Side-chain edits in a minibinder against SufE

Target, the Fe-S metabolism associated protein SufE from bacteria: MSSNTHSRPEKLDKIVQKFKRRDNPKQKYEQLLWYAQKLEPMPETEKTPENKVSGCVSQVYITSTLDQGKIFYQGDSDAQLVKGLVAFLIAGLNGLTPQEIITLTPDFIEETGLQVSLTPSRANGFINIFKKMQQQAIFLSH

Starting binder, 66 residues: ESFFDLVIKNEDDRRFLERLFELYEFLAKLERKIRNSGSDDSEFIKMINKAEQFVEKQISEILRKQ

This is the structural model for those sequences.
Amino acid sequence: MSSNTHSRPEKLDKIVQKFKRRDNPKQKYEQLLWYAQKLEPMPETEKTPENKVSGCVSQVYITSTLDQGKIFYQGDSDAQLVKGLVAFLIAGLNGLTPQEIITLTPDFIEETGLQVSLTPSRANGFINIFKKMQQQAIFLSH
Amino acid sequence: ESFFDLVIKNEDDRRFLERLFELYEFLAKLERKIRNSGSDDSEFIKMINKAEQFVEKQISEILRKQ
């Protein structure tokens, strides 16, 4: 049972392809900031240490709930591009099962081309946010 | 091409946005150079991240007012 299966969730794949296609850094930044503007703000009461993403230079918070066997995330950040990365991941992963999220490999992150376009701090933040979301999926799978 | 290219009509905003992206790419190169130097200079990285956040905010403000 490999974590590198060929079946990436279609919703996530469509978003990945938008970033991969015809990309210069400006277009990628614009797309991320557009995602950030659509992200619903998180109540301050939910910005707790348990919800904080570790290893990020900026402040990033992710919460999750399980509803009828599917995971739904909320998130926020004080850095605009990081809010965009949060929104990217929420758009791609919301409504998936814990198992689908747990078995997903991070190679889709590299396929976006964002690692080249972003600063190292933002690229690292992307990976750490994804890892936090997987950790929450593992917790909710019990 | 991008949705934002279609909605930014003010020429001064388009030019300023272009310069902000150029500055952001410069900050990215600087951060890579510092990290590749083998120096554990976390304070310098924090200073660069403050600049990155400021540039990101300026870009977001231009896009928001469209």

The site was mostly helical. The binder's first helix ran from target P25, K26, Y29 and E30 to the stretch around target V116 to P120. Its second helix met target L33, Q80, L81 and R122, and its N-terminal loop lay by target Q27, E30 and W34. All structures and outcomes here were computed, and none was checked by experiment.

Each variant was made from the best design so far, and only improvements were carried forward.

1. S39K matched the best design so far in predicted binding. Neither serine nor lysine made a lasting target contact from this binder loop. Binder E56 gained a hydrogen bond to the backbone of target Q80, with no evident benefit.

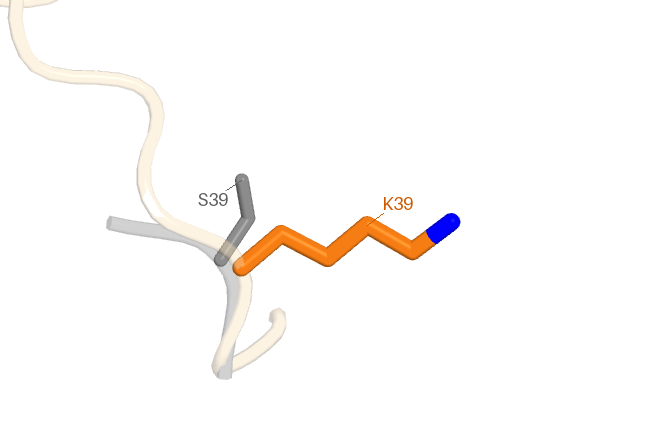
S39K, with the old side chain gray and the new one orange; target residues, blue in close-ups, were too distant to draw. Throughout, dashed lines are the polar contacts of just the one model drawn; the discussion ignores those that don't recur across predictions.

2. The bottom line on F21L was greatly improved predicted binding, and the edit was kept. In the first helix, phenylalanine had rested against target K26, Y29 and E30. Leucine kept K26 and Y29 and traded E30 for L33. Binder E25 also reached target Y29 and binder L63 reached target Q80, while binder E56 and S60 lost their packing on target L81 and Q80. A smaller, branched hydrophobe probably fitted this patch better than a flat ring.

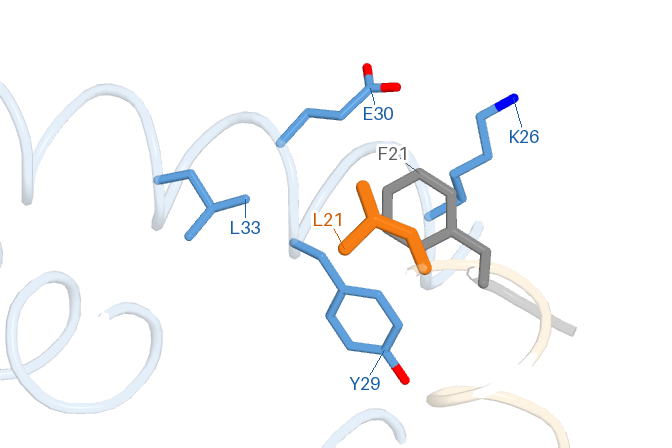
F21L beside target K26, Y29, E30 and L33.

3. Modelling A28V suggested better binding, so it was carried forward too. Alanine in the first helix had touched only target T119, whereas valine also reached L118, plausibly filling spare room with its extra methyl groups. Elsewhere, binder F3 met target Q37 and binder S60 hydrogen-bonded to the backbone of target Q80, while binder E25 left target Y29.

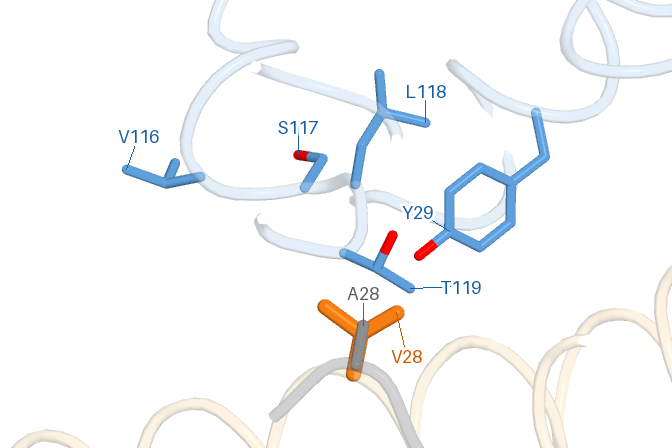
A28V with target Y29 and V116 to T119.

4. The E56Q change was predicted to hurt binding badly. Glutamate in the second helix had formed a salt bridge with target R122. Glutamine instead lay against target A79 and L81 and hydrogen-bonded to the backbone of Q80 and L81, while binder S60 lost its hold on Q80. The two side chains are similar in size, so the charge was probably what mattered, and the new neutral contacts did not compensate.

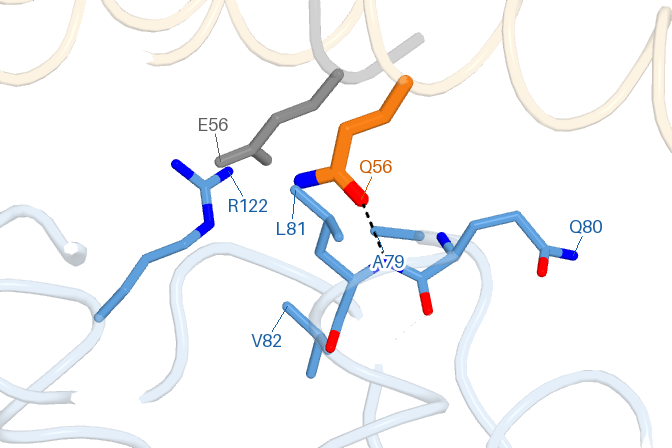
E56Q among target A79, Q80, L81 and R122.

5. After E22G, the binder was expected to hold on about as tightly as the best design so far. Glutamate in the first helix had packed against target K26 and formed a salt bridge with it, while glycine only grazed it. This salt bridge appeared dispensable, as solvent-exposed ones often are.

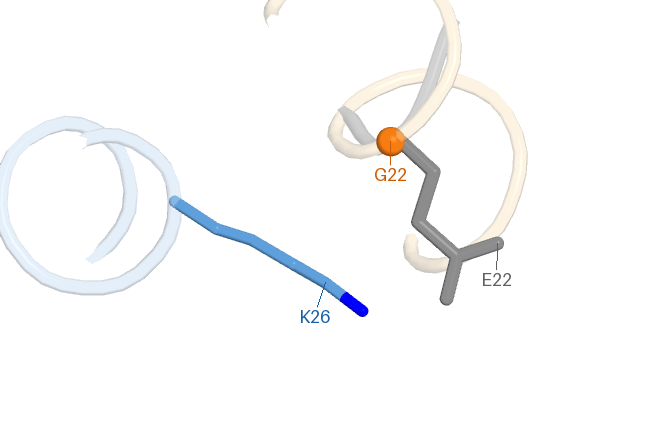
E22G next to target K26.

6. Carrying F4L, the design was predicted to bind no differently. Phenylalanine in the N-terminal loop had leaned on target E30, and leucine scarcely reached it. That ring contact seemed to contribute little.

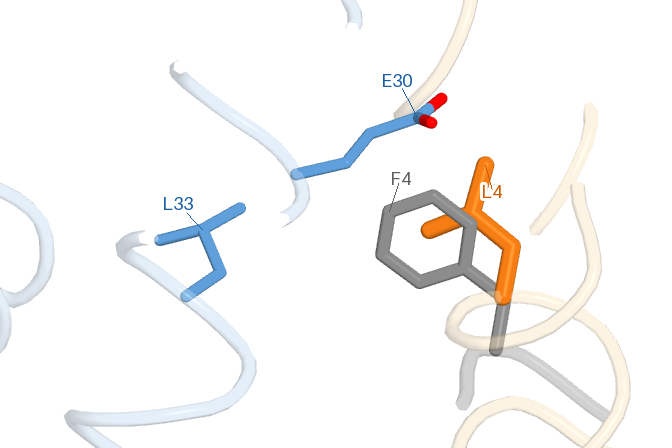
F4L with target E30 and L33.

7. E1L came out level with the best design so far in modelled binding. The binder's first residue had no persistent target contact as either glutamate or leucine, consistent with a loose chain end.

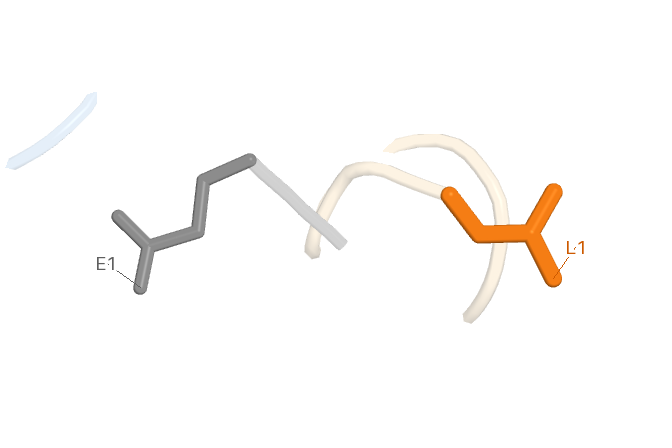
E1L, with the old binder laid onto the new pose and no target residue near enough to draw.

8. The verdict on I59H was much poorer predicted binding. Isoleucine in the second helix had sat against target L33. Histidine kept that contact and added packing and a hydrogen bond with target Y29, but the binder shifted. New hydrogen bonds formed from binder E1, S2 and Y24, while Y24 left target T119 and binder F3 left target Q37. A polar ring probably suited this hydrophobic spot poorly, despite the added bonds.

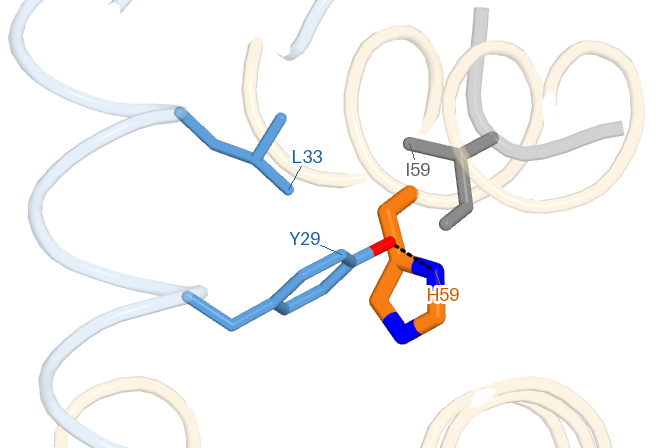
I59H beside target Y29 and L33.

9. Modelling E25P suggested unchanged binding. Glutamate in the first helix had touched target P25, and the new proline touched both that residue and target Y29, while binder Y24 lost target T119. Proline usually strains a helix, so the extra packing may have offset a cost. The acid itself did not seem necessary.

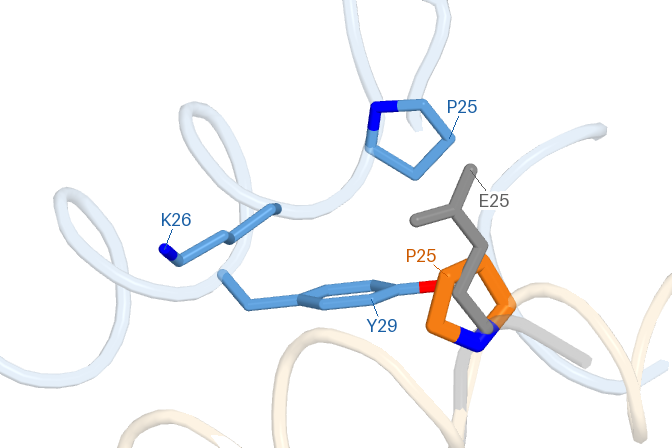
Binder E25P with target P25, K26 and Y29.

10. The E25L change hurt predicted binding severely. Leucine kept target P25 and also reached K26 and S117. Binder R32 gained packing on target Q115 but lost its hydrogen bond to the V116 backbone, binder Y24 left target L81, and the salt bridge from binder E22 broke. Since proline had been tolerated, the likelier problem was leucine's bulk disturbing its neighbours, rather than the missing charge.

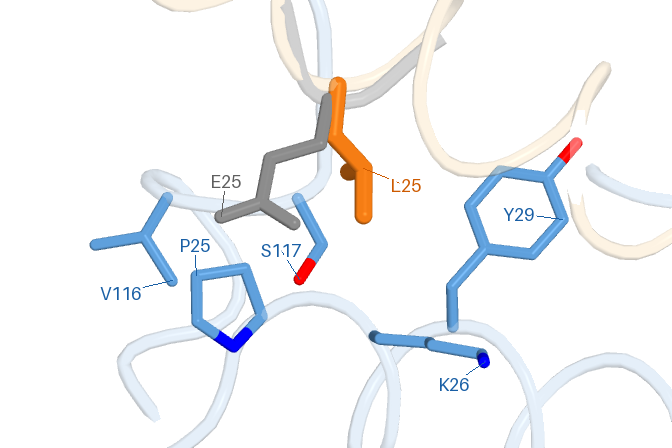
Binder E25L with target P25, K26, Y29, V116 and S117.

11. After E22D, the modelled grip on the target was about as tight as before. The shorter acid preserved both the packing and the salt bridge with target K26. Together with the glycine result, this marked binder position 22 as permissive.

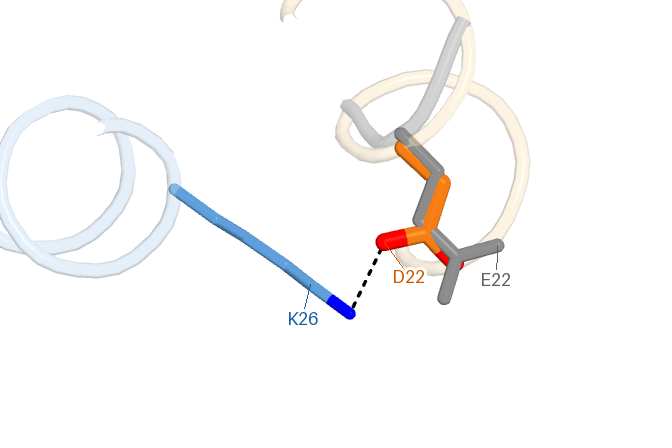
E22D next to target K26.

12. Carrying R64A, the binder was expected to be neither stronger nor weaker. Neither residue made a stable target contact from this end of the second helix, so there was apparently little to lose.

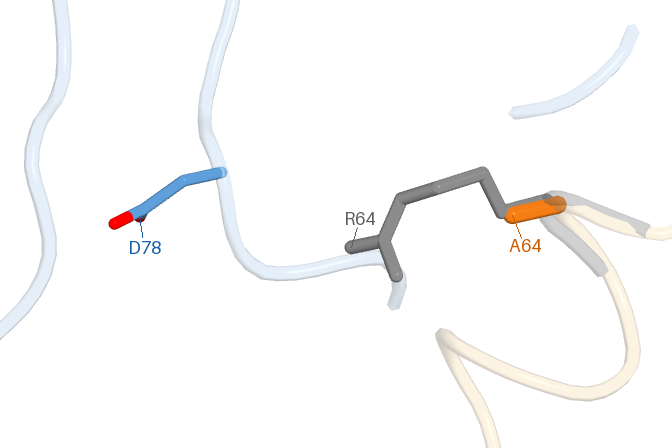
R64A near target D78.

13. L21N fell far short of the best design so far in predicted binding. Leucine had nestled against target K26, Y29 and L33, but with asparagine the binder could not be placed reliably, leaving no new contacts to interpret. As both phenylalanine and leucine had supported a defined complex, this position probably needed a hydrophobic side chain.

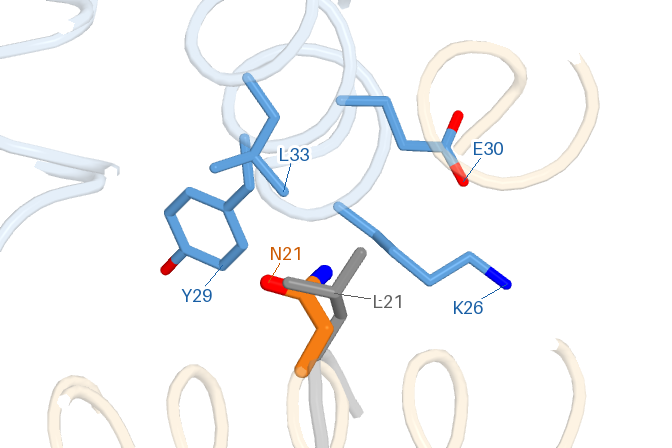
L21N laid onto the earlier design's pose, with target K26, Y29, E30 and L33.

14. The upshot of Y24M was much weaker computed binding. Tyrosine in the first helix had spanned target Y29, L81 and T119, and methionine missed T119. Binder V28 also lost T119, and binder E31 and R32 came away from target P120, although binder E56 gained contacts with target A79 and L81. The broad, rigid ring may have kept this part of the helix seated in a way a flexible chain could not.

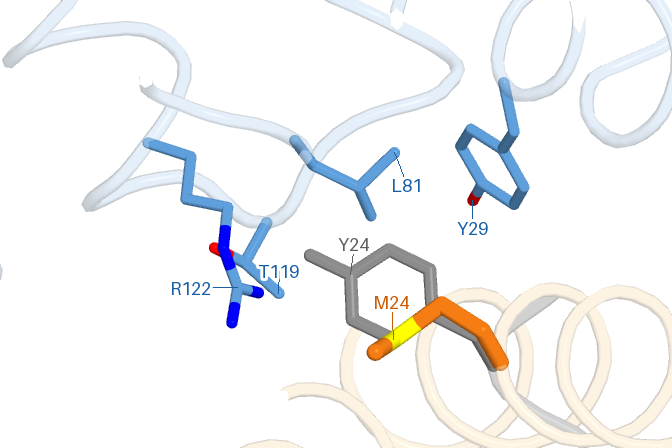
Y24M among target Y29, L81, T119 and R122.

15. Modelling L17R pointed to far poorer binding. Leucine in the first helix had only brushed target L33. Arginine formed a salt bridge with target E30, but the binder moved, and binder L21 lost target Y29 as binder E25 and E31 picked up contacts. The new charge pair may have pulled the helix out of a better position, or leucine may have been supporting the binder's own fold.

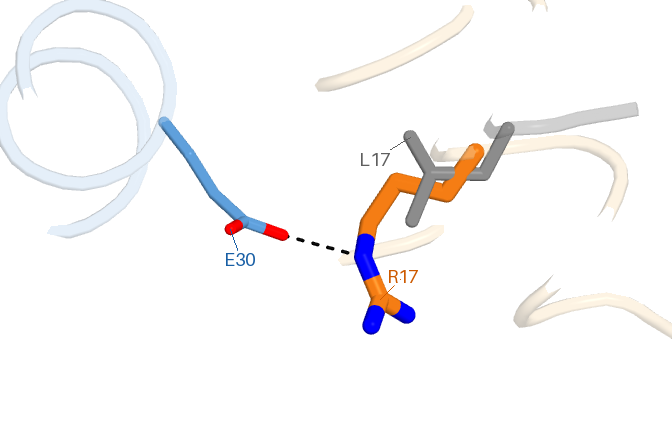
L17R by target E30, with the old binder laid onto the new pose.

16. The R32T change did great harm to predicted binding. From the first helix, arginine had hydrogen-bonded to the backbone of target Q115, V116 and L118 and lain against V116 and P120. Threonine made no lasting contact. It was presumably too short to reach the carbonyl oxygens that arginine's guanidinium group could engage together.

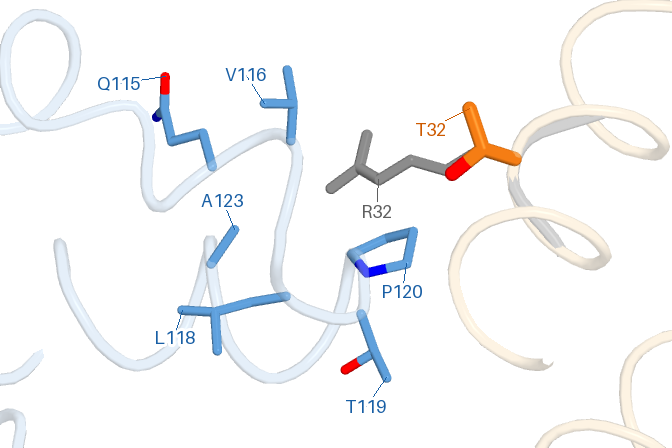
R32T with target Q115, V116, L118 and P120.

17. After R32V, the binder was expected to hold on far more loosely. Valine only skimmed target P120 and had no side-chain donor to replace arginine's hydrogen bonds. Binder F3, Y24 and S60 also lost packing contacts. A polar and a nonpolar short residue had now both fared badly, suggesting a need for arginine's reach and hydrogen bonding.

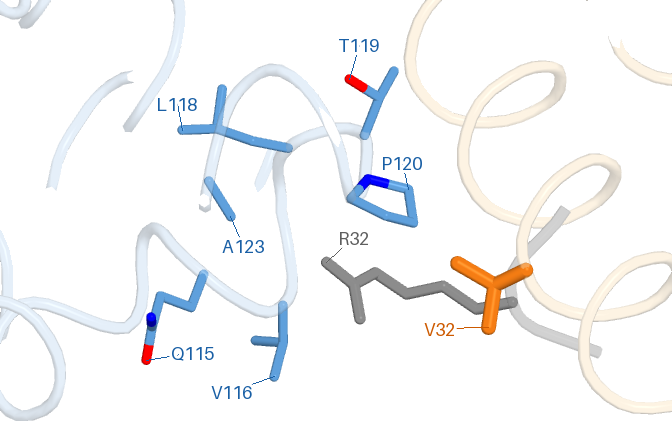
R32V with target Q115, V116, L118 and P120.

18. Carrying F4H, the design was predicted to be a stronger binder, and the edit was kept. Phenylalanine had rested on target E30, whereas histidine lay against target W34 and had a backbone hydrogen bond with target Q31. Binder F3 moved from target W34 and Q37 to R22, and binder L6 settled on target L33 and W34. Since leucine at position 4 had been neutral, the gain probably came from this rearranged loop, beyond simply removing phenylalanine.

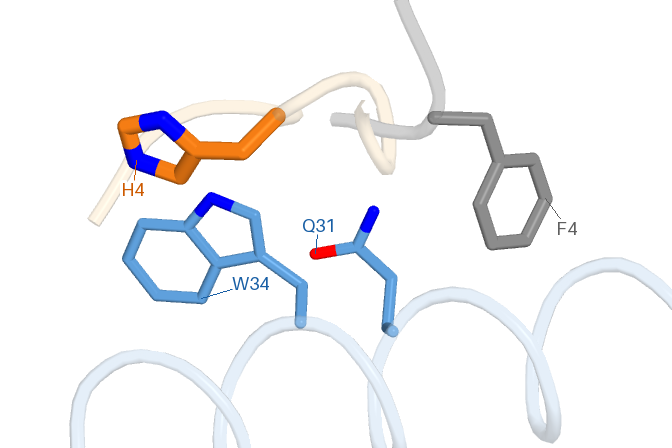
F4H by target Q31 and W34, with the old binder laid onto the new pose.

The best design overall combined F21L, A28V and F4H. It was predicted to bind far better than the start, with a confidently modelled interface.

Its sequence: ESFHDLVIKNEDDRRFLERLLELYEFLVKLERKIRNSGSDDSEFIKMINKAEQFVEKQISEILRKQ

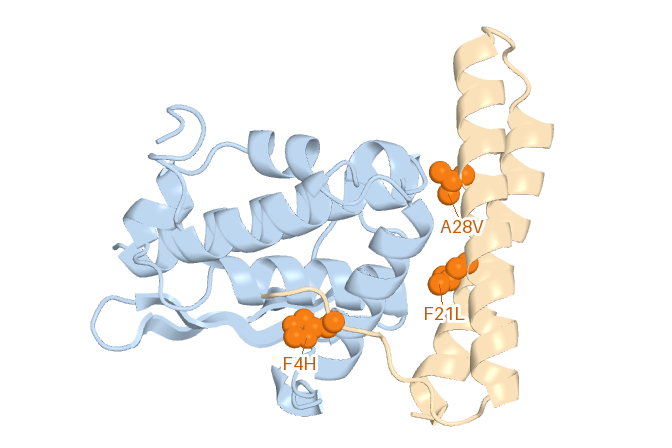
The whole final complex, with the target pale blue, the binder pale orange and the side chains changed by F4H, F21L and A28V as orange spheres.

For this target, the predictions favored a closely fitted hydrophobic centre: binder L21 against target K26 and Y29, the ring of binder Y24 across target Y29, L81 and T119, binder V28 on target L118 and T119, and binder I59 on target L33. They also favored two polar anchors, binder R32 reaching the backbone of target Q115, V116 and L118, and a negative charge at binder position 56 facing target R122. In the N-terminal loop, they preferred histidine at position 4, beside target W34. Binder positions 1, 22, 39 and 64 tolerated the edits tried.

On the binder, the predictions argued against polar or charged replacements at 17, 21 and 59, leucine at 25, losing the ring at 24, shortening 32 and neutralizing 56. Several of those variants gained contacts and still fared much worse, so a new contact was best judged together with whatever it displaced.